# An antibody Fv against a TusA family sulfurtransferase

## The starting design

The starting design was an antibody Fv modelled against a bacterial sulfurtransferase of the TusA family. All structures and binding effects described here were computed, and none was measured.

Target sequence: MSSKDQTDSVKTAPSPSVEAATLVPDVRLDAGLSGCGELTLLIFQAMKQLAPGQTLEVLAYDLAASVDIPAWCRQTRNSLLITDLATRPQRFVIQKQR

Starting design: VH: QVQLQQSRAELARPGASVKMSCKASGYTFDIYLMQWVKQRPGQALEWIGYILNVGDFTKNNQKFKDKATLTADKSSSTAYMQLSSLTSDDSAVYYCARHYSSGLYWGQGTTLTVSS VL: DIVLTQSPAILSVTPGDSVSLSCRASQSIRSFLHWYQQRSHESPRLLITYASTLQSGIPSRFSGNGSGTDFTLNINSVETEDFGMYFCQQSSSYPLTFGGGTKLEIK

Predicted complex (target, then binder):
């Protein structure tokens, strides 16, 4: 799927979970051994490396990630496309918004 | 898969500075933490700090705040550590290690010998 | 800083013996404890992550257990290639810290 100018329309698209399941992330952040409270700072630093529309995969072992990452995405208005809590590390895919 | 290749052994005099390197190879455009660790014979390993492989963000062990400076060059996938004001206590093997979810992958080590 | 205390410092055994190496943390690190082997003149090799997860390519005679402050690395039926240093490392909080190591040597 072309990513040209889809910055504002995730709200009405077909089920994001199906499309996200086939996506190949543009960048991976390996946050593995990060301590408590550092995860969202690392995500912020990683997101600086992305252009709007690009996706960041985050691998996290900190159990707080399941709370902290969704909250961070809401606060920063970035889209959380995938949340996979069934594996270790837990996996999140975030799409940078403009 | 990821390989970490460190620069060759260094011999230095007290008071000098050295800069050693760690090149990551393999299939990575990933953002990750490059760790640095000091190993002296007969002593516990010491964590020096980390740097993101794609930027200026670092975290340093306070013990090494004025001793070690970490930098990275994203275009060459190489991290650097400069040790300053060398003393005999700086003689050690220094490892880089990639920080990832299953633990640390280690380079082969760079031996630094500081002698008068 | 979280202190990791390993015991014994030296463990002399004959190949075929089974051994247990101890790592104790100065405060709870939950399961954020990792085990490494370092043979003479080599870099560390990761064996176990998160207290009990055996890494790919590591023989099944290695196992780990524990949580909180008390952790154990087990080697069932030591083989000649197992001699060397073993150390633990915690990732619960920064700075990352390492135990002083246990030297496994041939009797």
């Amino acid at each position: 799927m072309s990513s040209k100018d889809q910055t504002d329309s995730v709200k009405t698209a077909p089920s994001p979970s199906v499309e996200a399941a086939t996506l190949v992330p543009d960048v991976r952040l390996d946050a593995g051994l990060s301590g408590c409270g550092e995860l969202t700072l690392l995500i912020f630093q990683a997101m600086k490396q992305l252009a709007p529309g690009q996706t960041l995969e985050v691998l996290a072992y900190d159990l707080a990630a399941s709370v902290d990452i969704p909250a961070w995405c809401r606060q920063t208005r970035n889209s959380l496309l995938i949340t996979d809590l069934a594996t270790r590390p837990q996996r999140f895919v975030i799409q940078k918004q403009r | 898969q990821v390989q970490l290749q460190q620069s060759r052994a260094e011999l230095a005099r007290p008071g000098a500075s050295v800069k050693m390197s760690c090149k990551a190879s393999g299939y990575t455009f990933d953002i990750y933490l490059m760790q640095w660790v000091k190993q002296r014979p007969g002593q516990a390993l010491e964590w020096i700090g980390y740097i993101l492989n794609v930027g200026d963000f670092t975290k340093n062990n306070q013990k090494f705040k004025d001793k070690a400076t970490l930098t990275a060059d994203k275009s060459s996938s190489t991290a650097y550590m400069q040790l300053s004001s060398l003393t005999s206590d700086d003689s050690a093997v220094y490892y880089c290690a990639r920080h990832y979810s299953s633990g640390l992958y280690w380079g082969q080590g760079t031996t630094l010998t500081v002698s008068s | 800083d979280i202190v990791l205390t390993q015991s014994p410092a030296i463990l002399s055994v004959t190949p075929g013996d089974s051994v247990s190496l101890s790592c104790r943390a100065s405060q709870s690190i939950r399961s954020f404890l990792h085990w490494y082997q370092q043979r003479s003149h080599e870099s560390p090799r990761l064996l176990i992550t998160y207290a009990s997860t055996l890494q790919s390519g590591i023989p099944s005679r290695f196992s780990g257990n524990g949580s909180g402050t008390d952790f154990t690395l087990n080697i069932n039926s030591v083989e000649t290639e197992d001699f060397g240093m073993y150390f633990c490392q915690q990732s619960s909080s920064y700075p990352l810290t390492f135990g002083g190591g246990t030297k496994l040597e041939i009797k």

Numbering runs sequentially along each chain. Binder residues are marked HC (heavy chain) or LC (light chain), and unmarked residues belong to the target.

HC Ile31 lay against Val27, Leu29, Ala46 and Gln49, with backbone hydrogen bonds to Arg28 and Asp30, while HC Asp30 formed a salt bridge with Arg28. HC Leu33 and CDR-H2 covered the helix from Glu38 to Gln49. CDR-H3 and the light chain surrounded the target's Leu33, in a neighbouring loop.

## Around the target's Asp30 and Leu33

Round 1 made the edit HC S101A, at a serine whose backbone hydrogen-bonded to Asp30. The predicted outcome for binding was no change. The alanine's backbone bonded to Tyr61 instead, and HC His99 traded its bond to the Leu33 backbone for packing on Tyr61. A residue working through its backbone probably had little need of a hydroxyl.

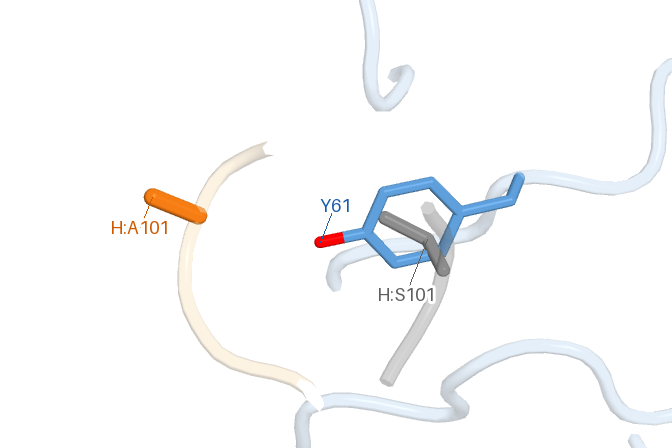
HC S101A beside target Tyr61, with the old side chain gray, the new one orange and the target blue. Throughout, dashed lines are the polar contacts of just the one model drawn; the text goes by what most predictions agree on, which may be fewer bonds.

Round 2 tried HC Y100N, where the tyrosine only grazed Asp30. This binder was predicted to outperform the best design so far, and the edit was kept. The asparagine brushed Asp30, Gly32 and Leu33; LC Arg30 gained a salt bridge to Asp62, and HC Leu104 left Leu33. Shedding a bulky, little-used ring may have let the loops settle better.

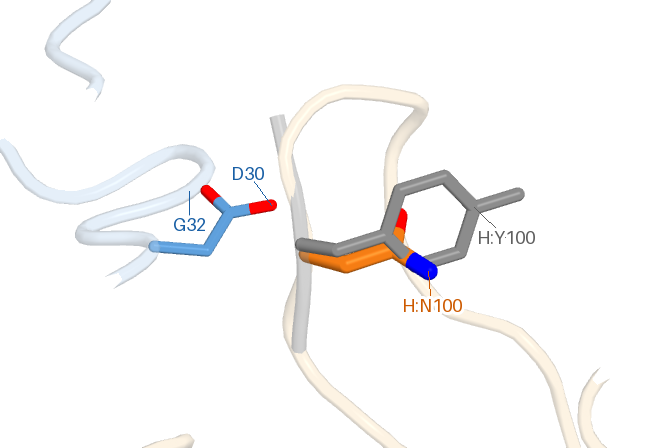
HC Y100N with target Asp30 and Gly32.

Round 3 brought LC Y50N, replacing a ring that packed on Leu33 and Tyr61. Interaction with the target was expected to be unaffected, so the edit was set aside. The asparagine kept only a faint contact with Leu33, suggesting that the ring was dispensable in this version of the binder.

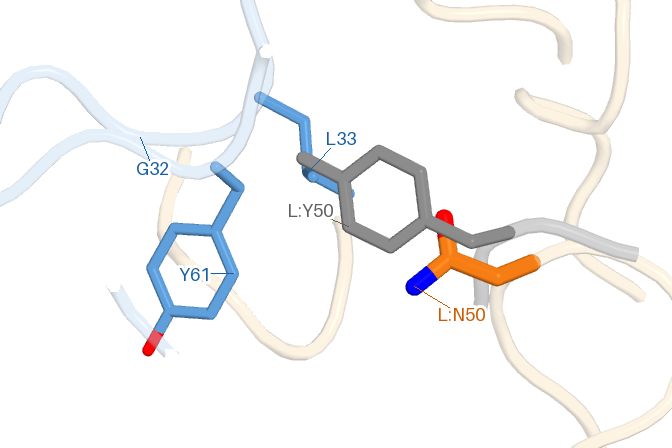
LC Y50N with target Gly32, Leu33 and Tyr61.

In round 4, HC F29L replaced a phenylalanine resting on Arg28, Asp30 and Leu59. Modelled engagement remained steady, and the edit was not kept. The leucine skimmed Asp26, Val27 and Arg28. HC Phe57 reached Leu42 and LC Ser91 bonded to the Gly35 backbone, while other contacts lapsed, including the HC Lys59 salt bridge to Glu38. Gains and losses may have cancelled.

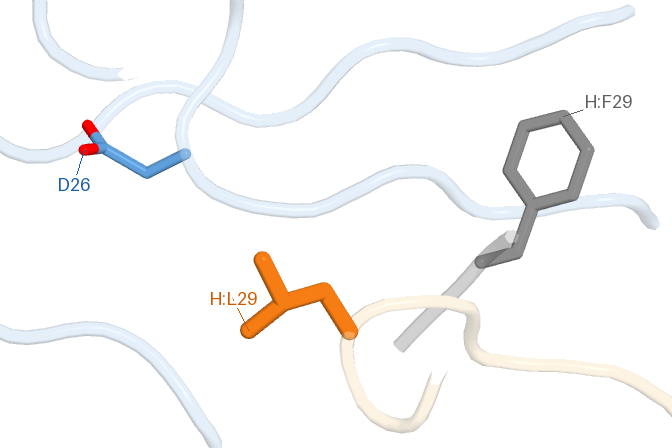
HC F29L near target Asp26.

Round 5 tested HC G103D, at a glycine in slight contact with Leu33. Predicted binding held, and the glycine stayed. The aspartate found no lasting partner, probably leaving its charge in solvent. LC Thr49 gained packing on Leu33, and HC Ser101 lost packing on Tyr61.

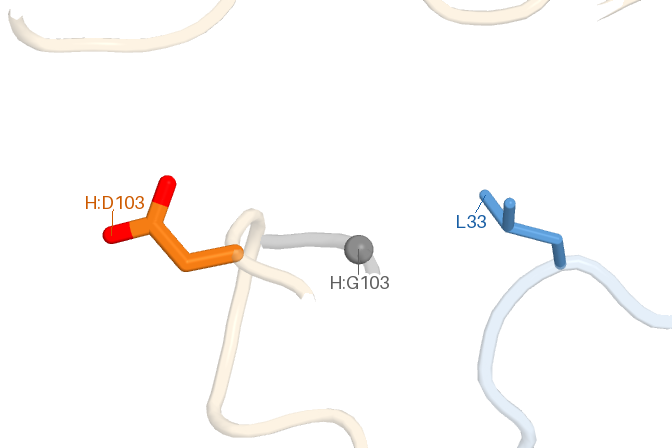
HC G103D near target Leu33.

## The strand and helix under the heavy chain

Round 6 combined HC L33N and HC N100F. The leucine had packed on Leu42, and the asparagine had brushed Asp30, Gly32 and Leu33. The pair was computed to be strongly unfavorable and was rejected. No reliable pose emerged. Losing a hydrophobic contact on the helix and restoring a ring at HC position 100 could each have contributed.

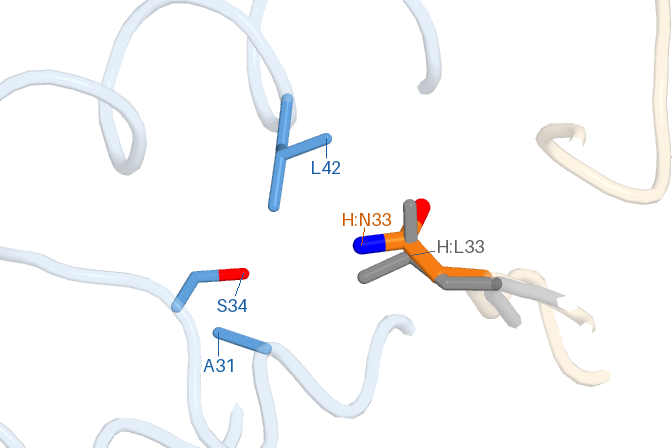
HC L33N with target Ala31, Ser34 and Leu42.

Round 7 introduced HC I31K, at the isoleucine nestled among Val27, Leu29, Ala46 and Gln49 and backbone-bonded to Arg28 and Asp30. The predicted outcome was a steep decline, and the edit was dropped. The binder could no longer be placed with confidence. This largely nonpolar site between strand and helix probably could not accommodate a buried charge.

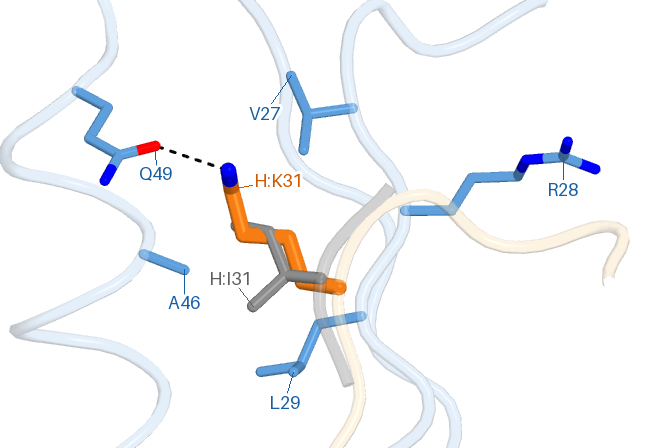
HC I31K with target Val27, Arg28, Leu29, Ala46 and Gln49.

Round 8 paired HC L52I with HC S101D. The leucine had packed on Gln45, and the serine by now lay against Tyr61, bonding to it through its backbone. In the model this binder performed like the best design so far, and neither edit was kept. The isoleucine added Leu42, the aspartate retained the backbone bond, and LC Tyr50 left Leu33. Both new residues apparently preserved what mattered about the old ones.

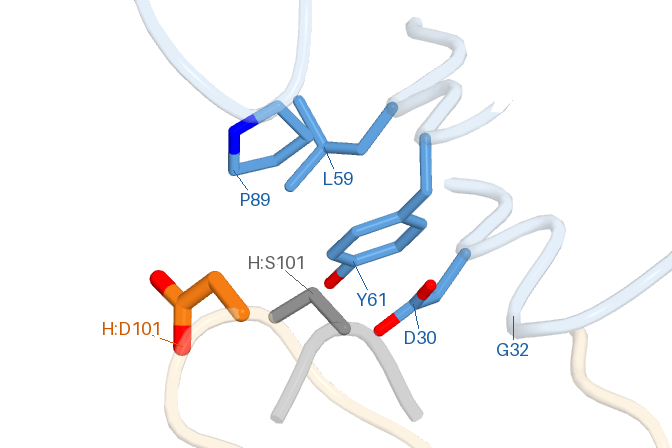
HC S101D with target Asp30, Gly32, Leu59, Tyr61 and Pro89.

Round 9 made HC D30T, at an aspartate that now packed on Val27 and hydrogen-bonded to the Arg28 backbone. Interaction was predicted to be strongly favored, and the edit was carried forward. The threonine only grazed Arg28. HC Ile31 gained packing on Arg28 and Asp30, HC Tyr32 settled on Asp30, and HC Phe29 withdrew. Removing an acid near the target's Asp26 and Asp30 may have eased repulsion, but the contacts alone did not explain so large a gain.

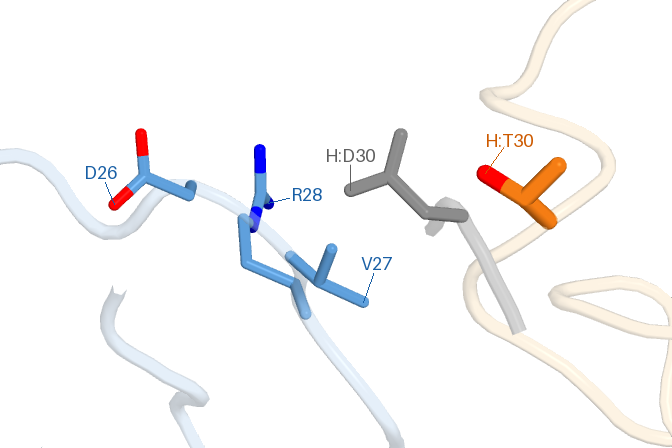
HC D30T with target Asp26, Val27 and Arg28.

## Glu38 and the loops around Asp62

Round 10 joined HC K59R and LC Y94N. Both old residues had packed on Glu38; the lysine also formed a salt bridge with it, and the tyrosine hydrogen-bonded to Ser34. Predicted engagement remained steady, and the pair was left behind. The arginine kept the salt bridge and the asparagine hydrogen-bonded to Glu38, though CDR-H3 lost two hydrogen bonds. Glu38 seemed to accept different polar partners.

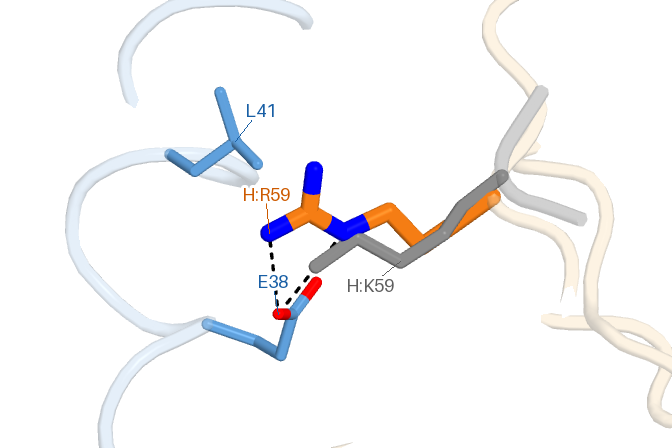
HC K59R with target Glu38 and Leu41.

Round 11 combined HC F29R and LC F32Y. HC Phe29 had no persistent contact, while LC Phe32 packed on Leu33 and Asp62. Predicted binding improved, and both edits were kept. The arginine made a backbone hydrogen bond with Arg28, as did HC Ile31, which shifted back onto Val27. The tyrosine covered Gly35, Cys36 and Asp62 and hydrogen-bonded to Asp62. A hydroxyl suits that carboxylate, but the gain could not be assigned to either edit alone.

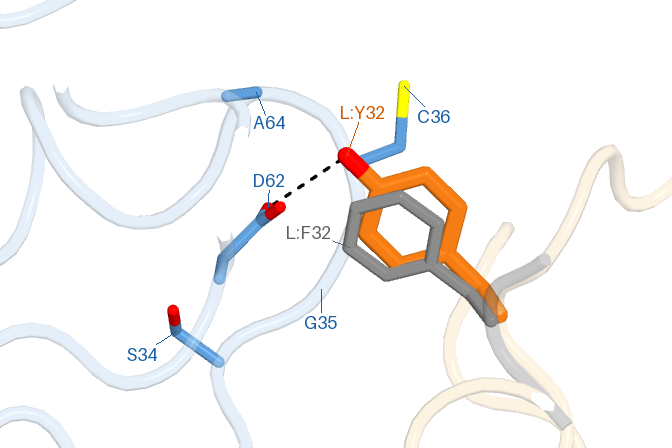
LC F32Y with target Ser34, Gly35, Cys36, Asp62 and Ala64.

Round 12 tried LC Y50D, where the tyrosine now packed on Leu33, Tyr61 and Asp62 and bonded to the Ser34 backbone. The edit was computed to be unfavorable and was discarded. The aspartate formed a salt bridge with Arg88, but LC Tyr32 left Cys36 and LC Leu46 left Leu33. Since asparagine had been tolerated earlier, either the charge sat badly near Asp62 or the ring had become more important.

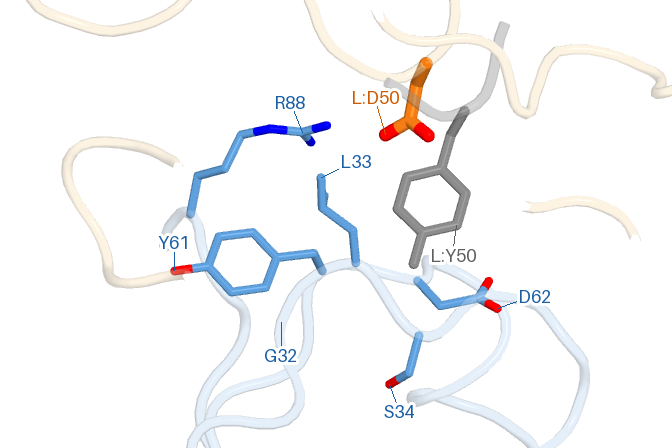
LC Y50D with target Gly32, Leu33, Ser34, Tyr61, Asp62 and Arg88.

## Along the heavy-chain face

Round 13 made HC L52K and LC R30Y, replacing a leucine packed on Gln45 and an arginine barely reaching Cys36. The predicted outcome was a sharp decline, and both were rejected. The binder took a different pose, with the lysine faintly touching Asp26 and Gln54 and the tyrosine packed and hydrogen-bonded against Arg91. A charge on the helix-facing surface may have dislodged it, though neither edit was tested alone.

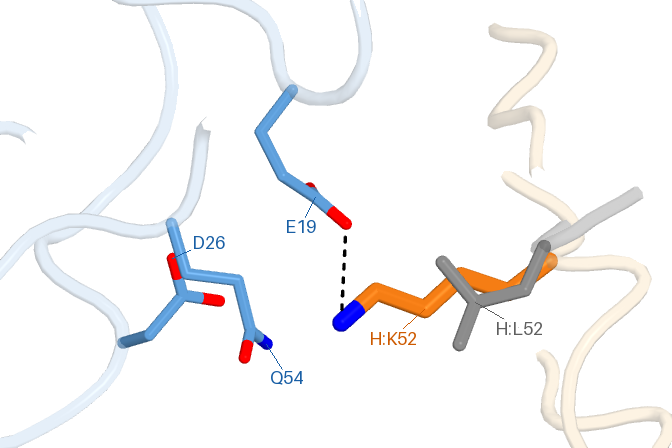
HC L52K with target Glu19, Asp26 and Gln54.

Round 14 tested HC Y32R, at a tyrosine lightly touching Asp30. This binder was predicted to underperform the best design so far, so the tyrosine remained. The arginine did form a salt bridge with Asp30, and the contacts did not explain the decline. The bridge may not have repaid the cost of stripping water from both charges.

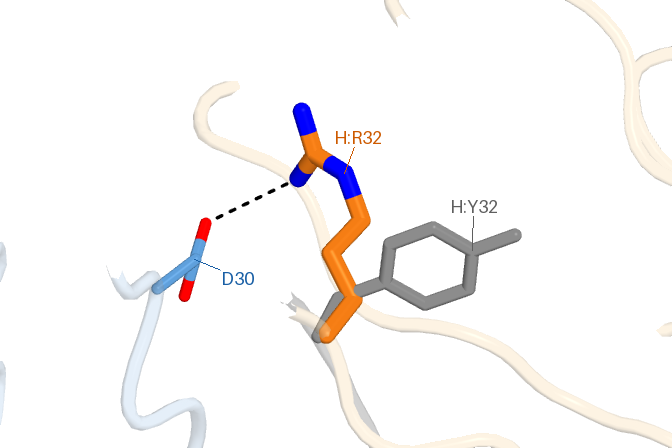
HC Y32R with target Asp30.

Round 15 paired HC Y50G with HC S101K. The tyrosine had hydrogen-bonded to Glu38 and packed on it and Leu42; the serine had touched Pro89 and backbone-bonded to Tyr61. Interaction was expected to be unaffected, and the pair was not adopted. The glycine made no stable contact, and HC Leu33 left Leu42. The lysine kept the backbone bond and packed on Leu59 and Pro89, though near the like charge of Arg28. That packing, with new bonds from HC Arg29 to Pro25 and HC Asn100 to Tyr61, may have offset the losses.

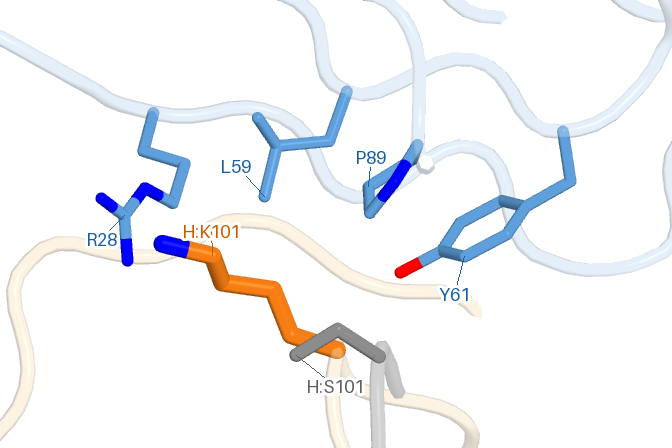
HC S101K with target Arg28, Leu59, Tyr61 and Pro89.

## The light chain around Cys36 and Tyr61

Round 16 combined LC Y32N and LC S92P. The tyrosine had covered Gly35 and Cys36 and bonded to Asp62, while the serine grazed Cys36. Modelled engagement faded, and the edits were dropped. The proline packed on Gly35, but the asparagine had no steady partner, LC Leu46 left Leu33, and LC Tyr50 lost its bond to Ser34. Asparagine was probably too short to replace the ring, although the proline may have shared the blame.

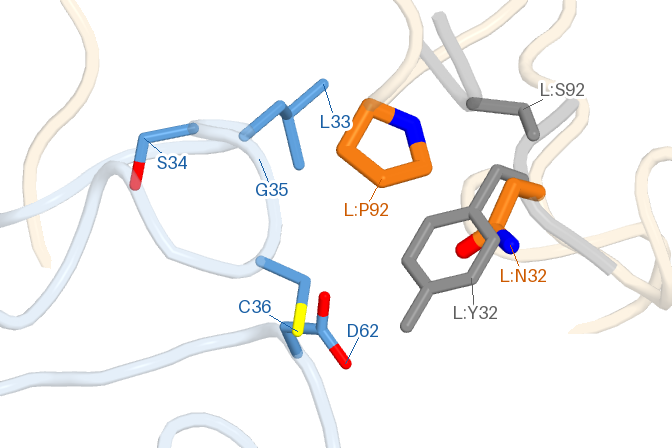
LC Y32N and LC S92P with target Leu33, Ser34, Gly35, Cys36 and Asp62.

Round 17 made LC T49F, at a framework threonine packed on Leu33. Predicted binding held, and the threonine stayed. The ring reached Leu33, Tyr61 and Arg88, and LC Thr53 bonded to Arg88, while HC Tyr50 left Leu42. Extra contact at this edge apparently added little.

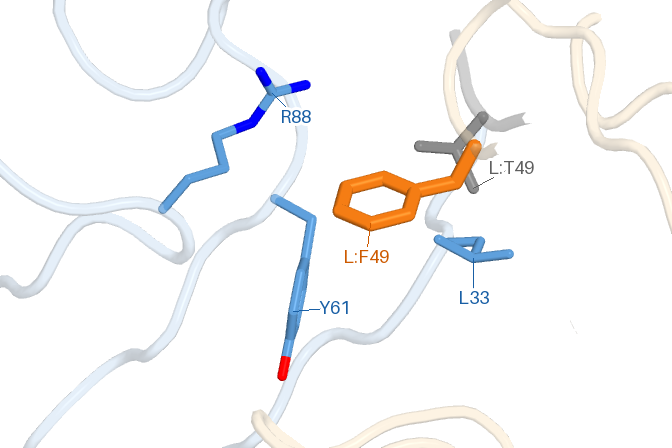
LC T49F with target Leu33, Tyr61 and Arg88.

Round 18 tried LC R30N with LC S92K, both at residues that only brushed Cys36. The pair had no computed effect and was not kept. The asparagine lost touch with the target, while the lysine packed on Cys36, suggesting two peripheral positions with little at stake.

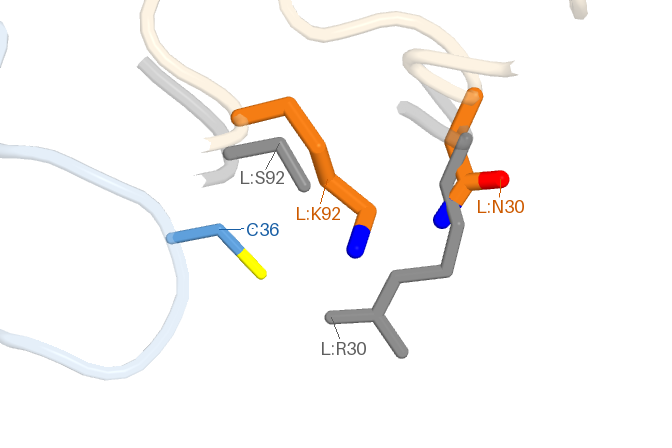
LC S92K and LC R30N near target Cys36.

## The overall best design

The best design came from round 11 and carried HC F29R, HC D30T, HC Y100N and LC F32Y. It was predicted to bind far better than the start, with a confidently modelled interface.

Final design: VH: QVQLQQSRAELARPGASVKMSCKASGYTRTIYLMQWVKQRPGQALEWIGYILNVGDFTKNNQKFKDKATLTADKSSSTAYMQLSSLTSDDSAVYYCARHNSSGLYWGQGTTLTVSS VL: DIVLTQSPAILSVTPGDSVSLSCRASQSIRSYLHWYQQRSHESPRLLITYASTLQSGIPSRFSGNGSGTDFTLNINSVETEDFGMYFCQQSSSYPLTFGGGTKLEIK

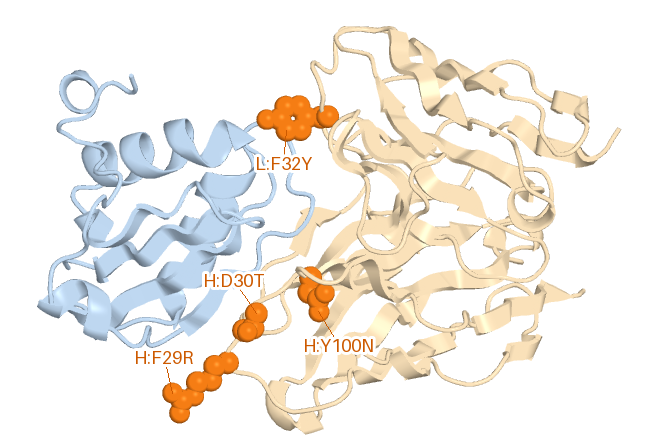
The final complex, with the target pale blue, the binder pale orange and the side chains that differ from the start as orange spheres.

## What the target wants

The predictions favored a hydrophobic anchor at HC Ile31, between strand and helix, with CDR-H1 making backbone bonds to Arg28 and Asp30. Beside it, threonine was much preferred to aspartate at HC position 30. Nonpolar HC Leu33, Leu52, Val54 and Phe57 covered the helix, while HC Tyr50 and LC Tyr94 offered Glu38 hydrogen bonds, though both were replaceable in paired edits.

The target's Leu33 was enclosed by HC His99 and LC His34, Leu46, Thr49 and Tyr50. Nearby, the predictions favored a small polar residue over tyrosine at HC position 100, and the best design used LC Tyr32 to span Gly35, Cys36 and Asp62. HC position 101 bonded through its backbone and tolerated varied side chains.

The predictions argued against lysine at HC position 31 and, less certainly, against polar or charged residues at HC positions 33 and 52 or a short side chain at LC position 32. They also disfavored trading tyrosines for charges at HC position 32 and LC position 50, where each edit made a new salt bridge yet weakened modelled binding.